The surface covered by this binder was a patchwork of short helices, strand segments and loops, where polar and charged groups lay among aliphatic and aromatic side chains. It belonged to a type I restriction modification DNA specificity domain-containing protein from Bacillota, and the sequence used may represent a single domain. The binder was a nanobody, numbered here sequentially along its chain, as is the target.

Target: MKMIKLCDLASYINGYAFKPEDRGDVGLPIIRIQDLTGNAHDLGFYNGEYPPKIEINNGDVLISWSASLGVYVWNRGKALLNQHIFKVVFDKEHIDKNYFVYALMCKLSEMKTKNSWCNYETYYKKRL

Starting nanobody: QVQLVESGGGLVQAGGSLRLSCAASGFTISTRNMWWYRQAPGKEREWVAAINSDGSKTWYADSVKGRFTISRDNAKNTVYLQMNSLKPEDTAVYYCNVALQESGVLAVDYWGQGTQVTVSA

Predicted structure:
Amino acid sequence: MKMIKLCDLASYINGYAFKPEDRGDVGLPIIRIQDLTGNAHDLGFYNGEYPPKIEINNGDVLISWSASLGVYVWNRGKALLNQHIFKVVFDKEHIDKNYFVYALMCKLSEMKTKNSWCNYETYYKKRL
Amino acid sequence: QVQLVESGGGLVQAGGSLRLSCAASGFTISTRNMWWYRQAPGKEREWVAAINSDGSKTWYADSVKGRFTISRDNAKNTVYLQMNSLKPEDTAVYYCNVALQESGVLAVDYWGQGTQVTVSA
């Protein structure tokens, strides 16, 4: 077990900077912070071409640390990630997703007091 | 304790109608967006319809637009899905969903147990 930076555990993909004119009534849902928290007055949908990396599917781990600090495990089907929410891609270390989510939840208060969440360190046990 | 209980599913012939209900308890739906999803055998759960907290706006997946209507009765703490002109491809388990904010996470999704809708040719 060793301390490792969050940036060294996984990749973090920012959402797409959708413009107001991109938001329509047809296509895949665009997911903003207020859509995650259930307080959105308006939903938005997008029916155009998009970079595949901003697509989210069930089981994807999402992180916000700006306006609403927290972590979320997406389970509402195929959707498109809006800017300022990050999708976690476990392409670096072999780490258990549930452990990662739990460890991040334990660090949330510390993350609020630092400039870069990427530099936060946590303990993890490498899976064999 | 937060619960969502769906009802109103059943077997219906193509072209028929069903009305689903989602009774919520343990929270007040009046401040929350509410969703309907469905899951057909061998497929991933897909979004069907959404309604905002005061019911002033509704949204539908392309596959159901013009045939399904979501509504809410905040006094009864209940959400409805009126399904008209049903097709065999509408056969699925239908789920009600809400996101509530909880300590340590942005939100937690709550789902009902679902209600089966089967549309025969």
């Amino acid at each position: 077990m060793k301390m490792i930076k969050l940036c060294d555990l996984a990749s973090y993909i920012n959402g797409y900077a959708f413009k107001p004119e991109d938001r329509g009534d047809v296509g895949l849902p665009i997911i903003r912070i207020q859509d995650l928290t259930g307080n959105a007055h308006d939903l938005g949908f997008y029916n155009g071409e998009y970079p595949p990396k901003i697509e989210i599917n069930n089981g994807d781990v999402l992180i916000s640390w700006s306006a609403s600090l927290g972590v979320y495990v997406w389970n509402r089907g195929k959707a498109l990630l809006n800017q300022h929410i990050f999708k976690v891609v476990f392409d670096k270390e072999h780490i258990d997703k549930n452990y990662f989510v739990y460890a991040l939840m334990c660090k949330l208060s510390e993350m609020k007091t630092k400039n870069s969440w990427c530099n936060y360190e946590t303990y993890y046990k490498k899976r064999l | 304790q937060v619960q969502l209980v769906e009802s109103g599913g059943g077997l219906v012939q193509a072209g028929g109608s069903l009305r689903l209900s989602c009774a919520a308890s343990g929270f007040t739906i009046s401040t929350r967006n509410m969703w309907w999803y469905r899951q057909a055998p061998g497929k991933e759960r897909e979004w069907v319809a959404a309604i905002n907290s005061d019911g002033s706006k509704t949204w539908y997946a392309d596959s159901v637009k013009g045939r399904f209507t979501i509504s809410r009765d905040n006094a009864k703490n209940t959400v409805y899905l009126q399904m008209n002109s049903l097709k065999p491809e509408d056969t699925a388990v239908y789920y009600c969903n809400v996101a509530l904010q909880e300590s340590g996470v942005l939100a937690v999704d709550y789902w009902g147990q679902g209600t089966q809708v089967t549309v025969s040719a």

At the outset, the nanobody's CDR1 met target residues T37 to A40, its CDR2 lay against H41 to F45, and its CDR3 reached across to Y72 and R76. Each round made one change to the incumbent, the best design up to that point. All structures and effects on binding were computed, with none measured by experiment.

## Round 1: R to N at position 32

The binder's R32, in CDR1, hydrogen-bonded to the target's N39 and to the backbone of T37. With asparagine in its place, the nanobody was predicted to bind less well, and no reliable pose emerged. The shorter, neutral side chain may have lacked the reach to serve these partners. The starting design remained the incumbent.

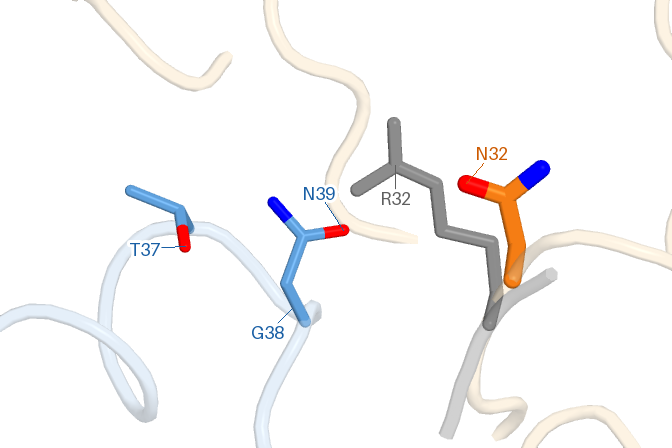
R to N at position 32 near target T37, G38 and N39, with the old side chain in gray, the new one in orange and target residues in blue. The close-ups each come from a single predicted structure, whose polar contacts are dashed; the discussion ignores those that don't recur across predictions.

## Round 2: R to K at position 32

Lysine was tried in place of the same arginine, the partner of target T37 and N39. Predicted affinity improved, and K32 was carried forward. Lysine kept the hydrogen bonds to N39 and the T37 backbone, so the contacts alone did not explain the gain. Its compact ammonium tip may have fitted more easily than the broad guanidinium group.

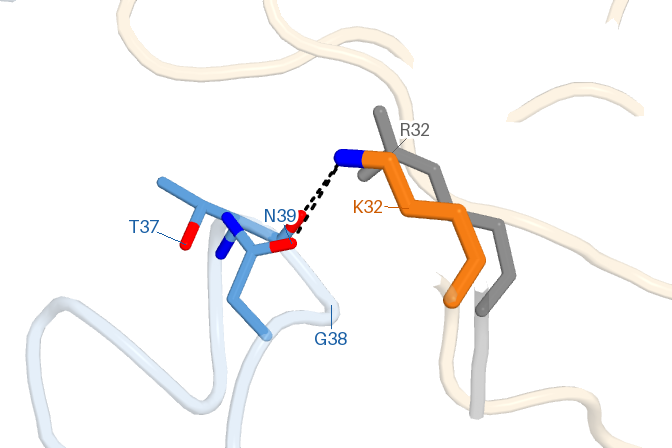
R to K at position 32, beside target T37, G38 and N39.

## Round 3: D to M at position 109

In CDR3, the binder's D109 hydrogen-bonded to target Y72 and formed a salt bridge with R76. The methionine variant was computed to bind far more weakly than the incumbent and was set aside. It could not be placed with confidence. Charge and size had changed together, but the longer side chain may have been hard to accommodate.

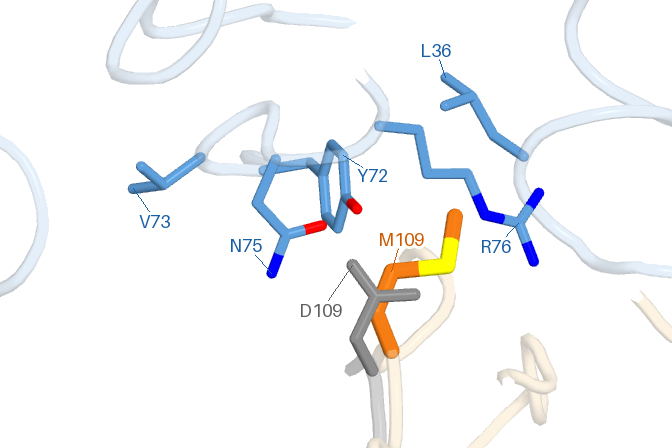
D to M at position 109, with target Y72, N75 and R76.

## Round 4: N to H at position 52

The binder's N52, in CDR2, made a hydrogen bond to the backbone of target H41. With histidine there, binding was expected to be much poorer, and asparagine stayed. The model gave no dependable pose. An imidazole ring can form hydrogen bonds, but its bulk and geometry probably differed too much from those of the amide.

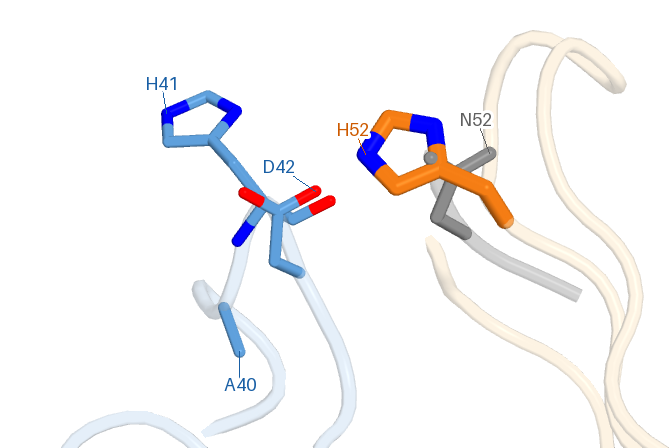
N to H at position 52, near target A40, H41 and D42.

## Round 5: N to S at position 52

Serine offered a smaller replacement for the asparagine bonded to the target's H41 backbone. Predicted affinity fell sharply, the pose was uncertain, and the change was dropped. The hydroxyl may have stopped short of its partner. Taken with histidine, this suggested that the site called for a particular reach and shape as well as polarity.

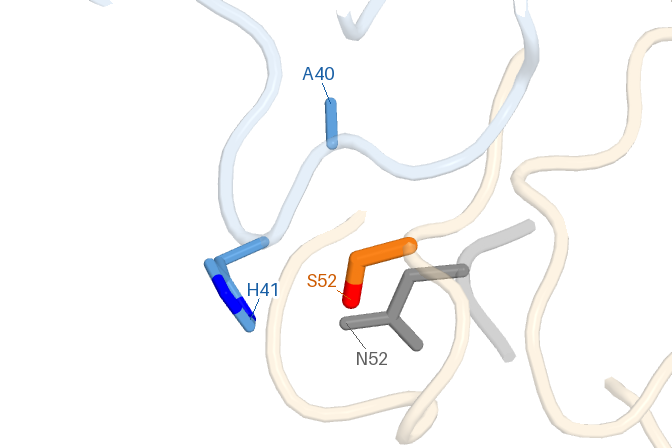
N to S at position 52, near target A40 and H41.

## Round 6: L to F at position 106

The binder's L106, in CDR3, rested against target L36, T37, S64, G70 and Y72, while its backbone hydrogen-bonded to that of V71. The phenylalanine variant bound far more weakly than the incumbent in the prediction, so leucine was retained. No convincing arrangement was found. Although equally suited to nonpolar surroundings, the larger, rigid ring may have crowded the site.

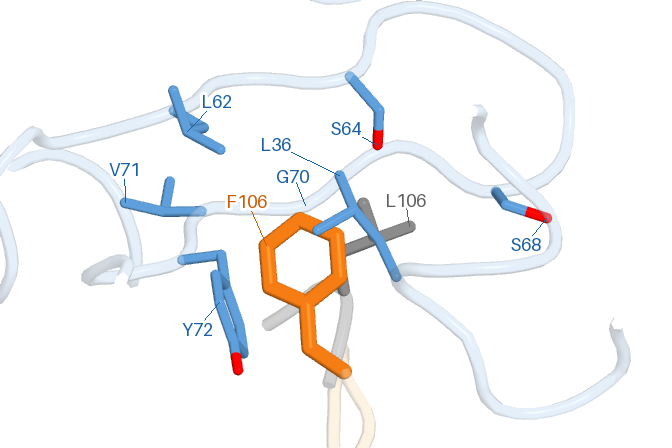
L to F at position 106, among target L36, S64, G70, V71 and Y72.

## Round 7: D to Y at position 109

Tyrosine replaced the aspartate that engaged target Y72 and R76. The nanobody was expected to bind less well, and the incumbent stood. The ring lay against target W74, N75 and R76, and the binder's Y37, W59 and N97 gained hydrogen bonds. However, K32 lost its bond to the target's T37 backbone, while binder N33 and L106 lost packing on G38 and G70 respectively. Accommodating the ring may have shifted the whole interface.

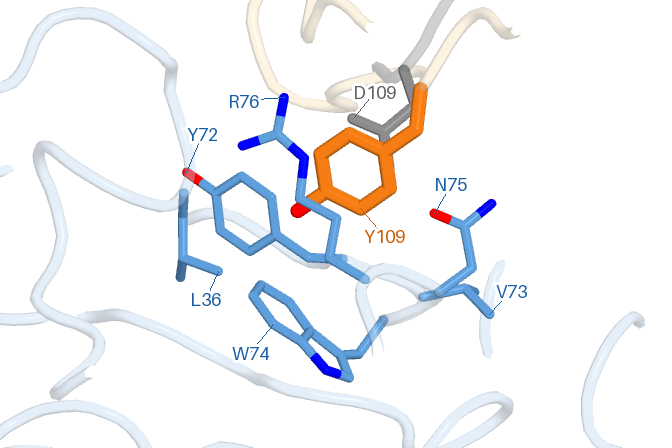
D to Y at position 109, with target Y72, W74, N75 and R76.

## Round 8: S to W at position 56

The binder's S56, in CDR2, only grazed target H41. Modelled affinity dropped steeply with tryptophan, which was not kept. Without a trustworthy pose, the cause remained unclear. So large a ring may have collided with the target or disturbed the CDR2 turn.

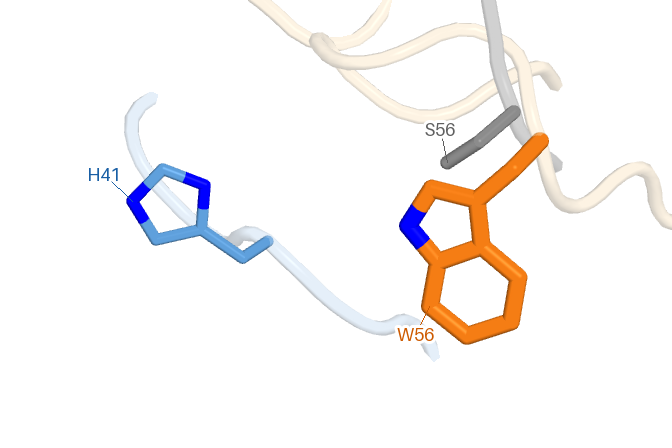
S to W at position 56, near target H41.

## Round 9: D to F at position 109

Phenylalanine was next to replace the aspartate paired with target Y72 and R76. This variant was predicted to bind more weakly than the incumbent and was discarded. Like tyrosine, it contacted target W74, N75 and R76. The binder's Y37, N97 and W111 gained hydrogen bonds, but L106 lost its backbone pairing with target V71. Ring bulk, with or without a hydroxyl, seemed to unsettle contacts elsewhere.

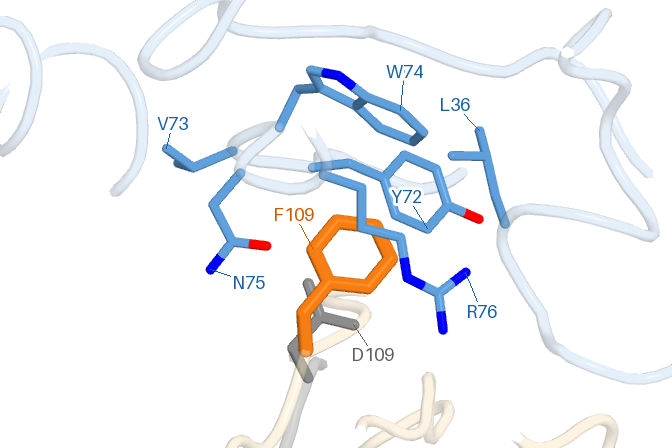
D to F at position 109, with target Y72, W74, N75 and R76.

## Round 10: N to F at position 33

The binder's N33, in CDR1, nestled against target G38 and A40, bonding backbone to backbone with G38 and through its side chain to the A40 backbone. With phenylalanine, computed binding was much worse, and N33 remained. The pose was unresolved. A ring could not reproduce the amide's hydrogen bond and probably prevented a close approach to the loop.

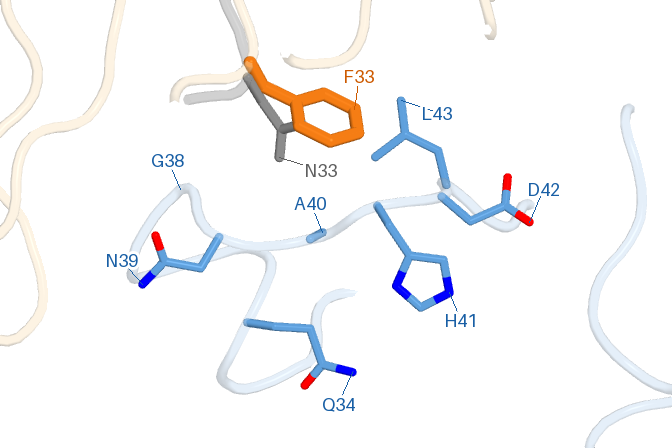
N to F at position 33, against target G38, N39 and A40.

## Round 11: D to Q at position 54

The binder's D54, in CDR2, made only glancing contact with target H41. Predicted affinity was far lower with glutamine, and the change was abandoned. No firm pose was obtained, and so light a contact did not account for the loss. Aspartate often stabilizes tight turns and may have helped shape this one.

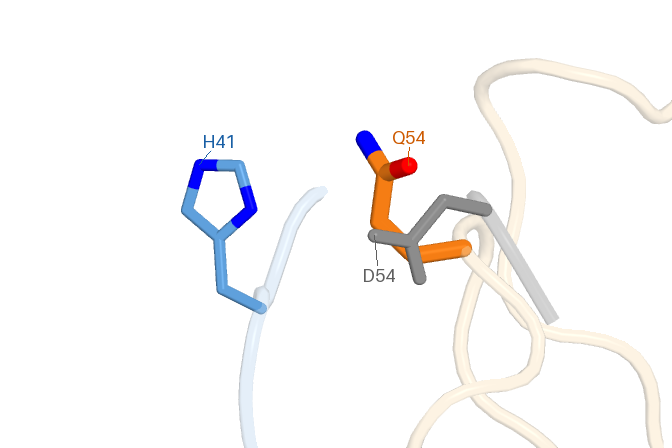
D to Q at position 54, near target H41.

## Round 12: L to K at position 100

The binder's L100, in CDR3, had no persistent contact with the target. The lysine variant was computed to bind more strongly and became the incumbent. K100 also stayed clear of the target, but binder W35 gained packing on target F45, while L106 lost its backbone bond to V71. The benefit was presumably indirect, perhaps arising from an altered CDR3 conformation.

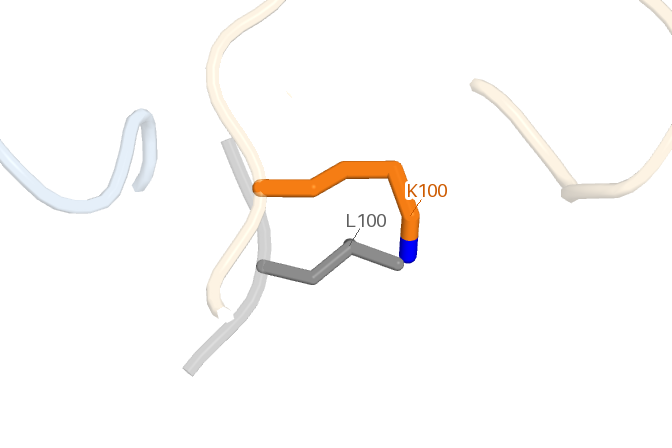
L to K at position 100, with no target residue close enough to be drawn.

## Round 13: D to A at position 109

In the new incumbent, D109 lay against target N75 and R76 and retained its salt bridge to R76. With alanine, the nanobody was predicted to bind better, and the change was adopted. A109 simply touched R76, so the salt bridge was dispensable in this setting. Small size may have mattered more than charge, although the larger replacements had been tested before K100 was introduced.

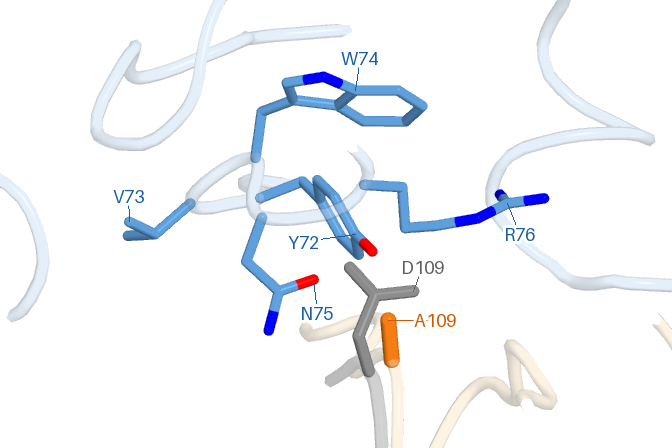
D to A at position 109, with target Y72, N75 and R76.

## Round 14: N to Y at position 33

Tyrosine replaced the asparagine that packed on target G38 and A40 and bonded to their backbones. Expected affinity fell a long way, no credible pose appeared, and asparagine was kept. Adding a hydroxyl did not rescue an aromatic ring here, which pointed again to a shortage of room.

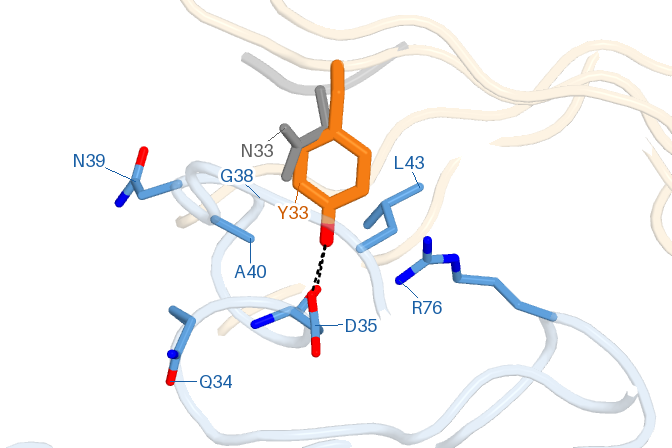
N to Y at position 33, against target G38, N39 and A40.

## Round 15: K to R at position 32

This change restored arginine where K32 touched target G38 and hydrogen-bonded to N39 and the T37 backbone. The variant was modelled as a weaker binder than the incumbent, so lysine stayed. R32 held no lasting target contact, and binder N33 lost its backbone bond to G38 and its packing on A40. Binder Q101 traded packing on target T37 for a bond to N39, and A109 gained a backbone bond to N75. The broader tip apparently sat less well against this loop.

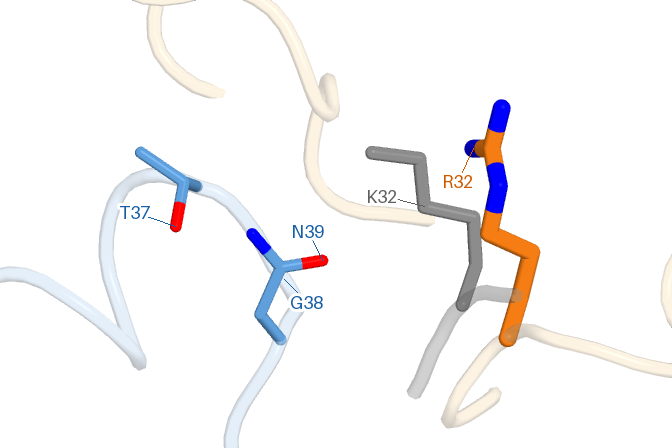
K to R at position 32, beside target T37, G38 and N39.

## Round 16: A to P at position 99

The binder's A99, in CDR3, brushed target D35 to G38 and R76. With proline, predicted binding was poorer, and the incumbent was unchanged. P99 packed on target G38 and R76, and binder V108 gained contact with Y72, W74 and R76. Yet binder K32 lost its bond to N39, N33 its packing on A40, and V105 its backbone pairing with V71. Proline's constrained backbone may have redirected CDR3 at their expense.

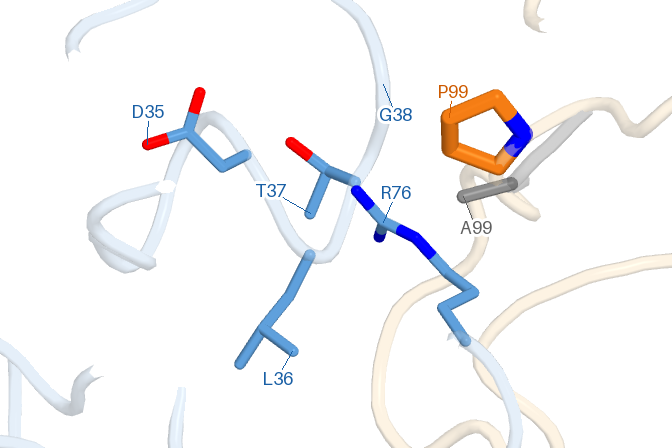
A to P at position 99, near target D35 to G38 and R76.

## The resulting design

The best design combined R to K at position 32, L to K at position 100 and D to A at position 109. It was predicted to bind far better than the starting nanobody, with moderate confidence in the modelled interface.

Final nanobody: QVQLVESGGGLVQAGGSLRLSCAASGFTISTKNMWWYRQAPGKEREWVAAINSDGSKTWYADSVKGRFTISRDNAKNTVYLQMNSLKPEDTAVYYCNVAKQESGVLAVAYWGQGTQVTVSA

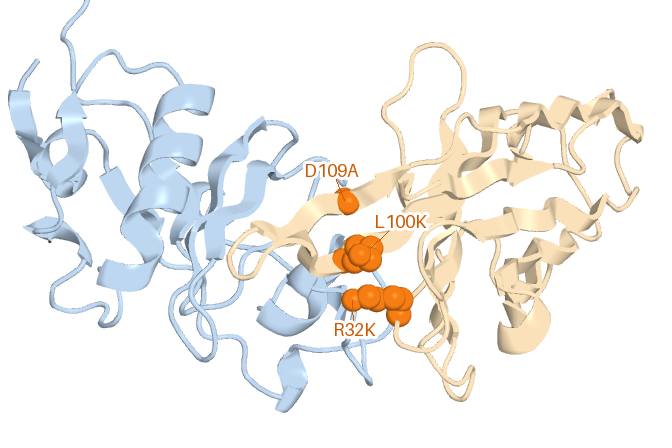
The final complex, with the target in pale blue, the binder in pale orange and side chains that differ from the start as orange spheres.

The predictions favored precisely sized polar side chains along the target's T37 to H41 stretch, where exposed backbone supplied hydrogen-bond partners. In the binder, that meant lysine at 32 and asparagine at 33 and 52. Around these, binder W35, W47 and W59 covered target F45, K57 paired with D42, V105 and L106 packed on the target's M105, and W111 met N75 and R76. Of these surrounding positions only 106 was varied, and leucine was preferred to phenylalanine.

The predictions also favored a small side chain at binder position 109, facing target R76, and lysine at 100, away from direct contact. They argued against aromatic rings at 33, 56, 106 and 109, methionine at 109, proline at 99 and glutamine at 54. Overall, they favored a close fit to the target's backbone over added bulk, even where that bulk brought new contacts.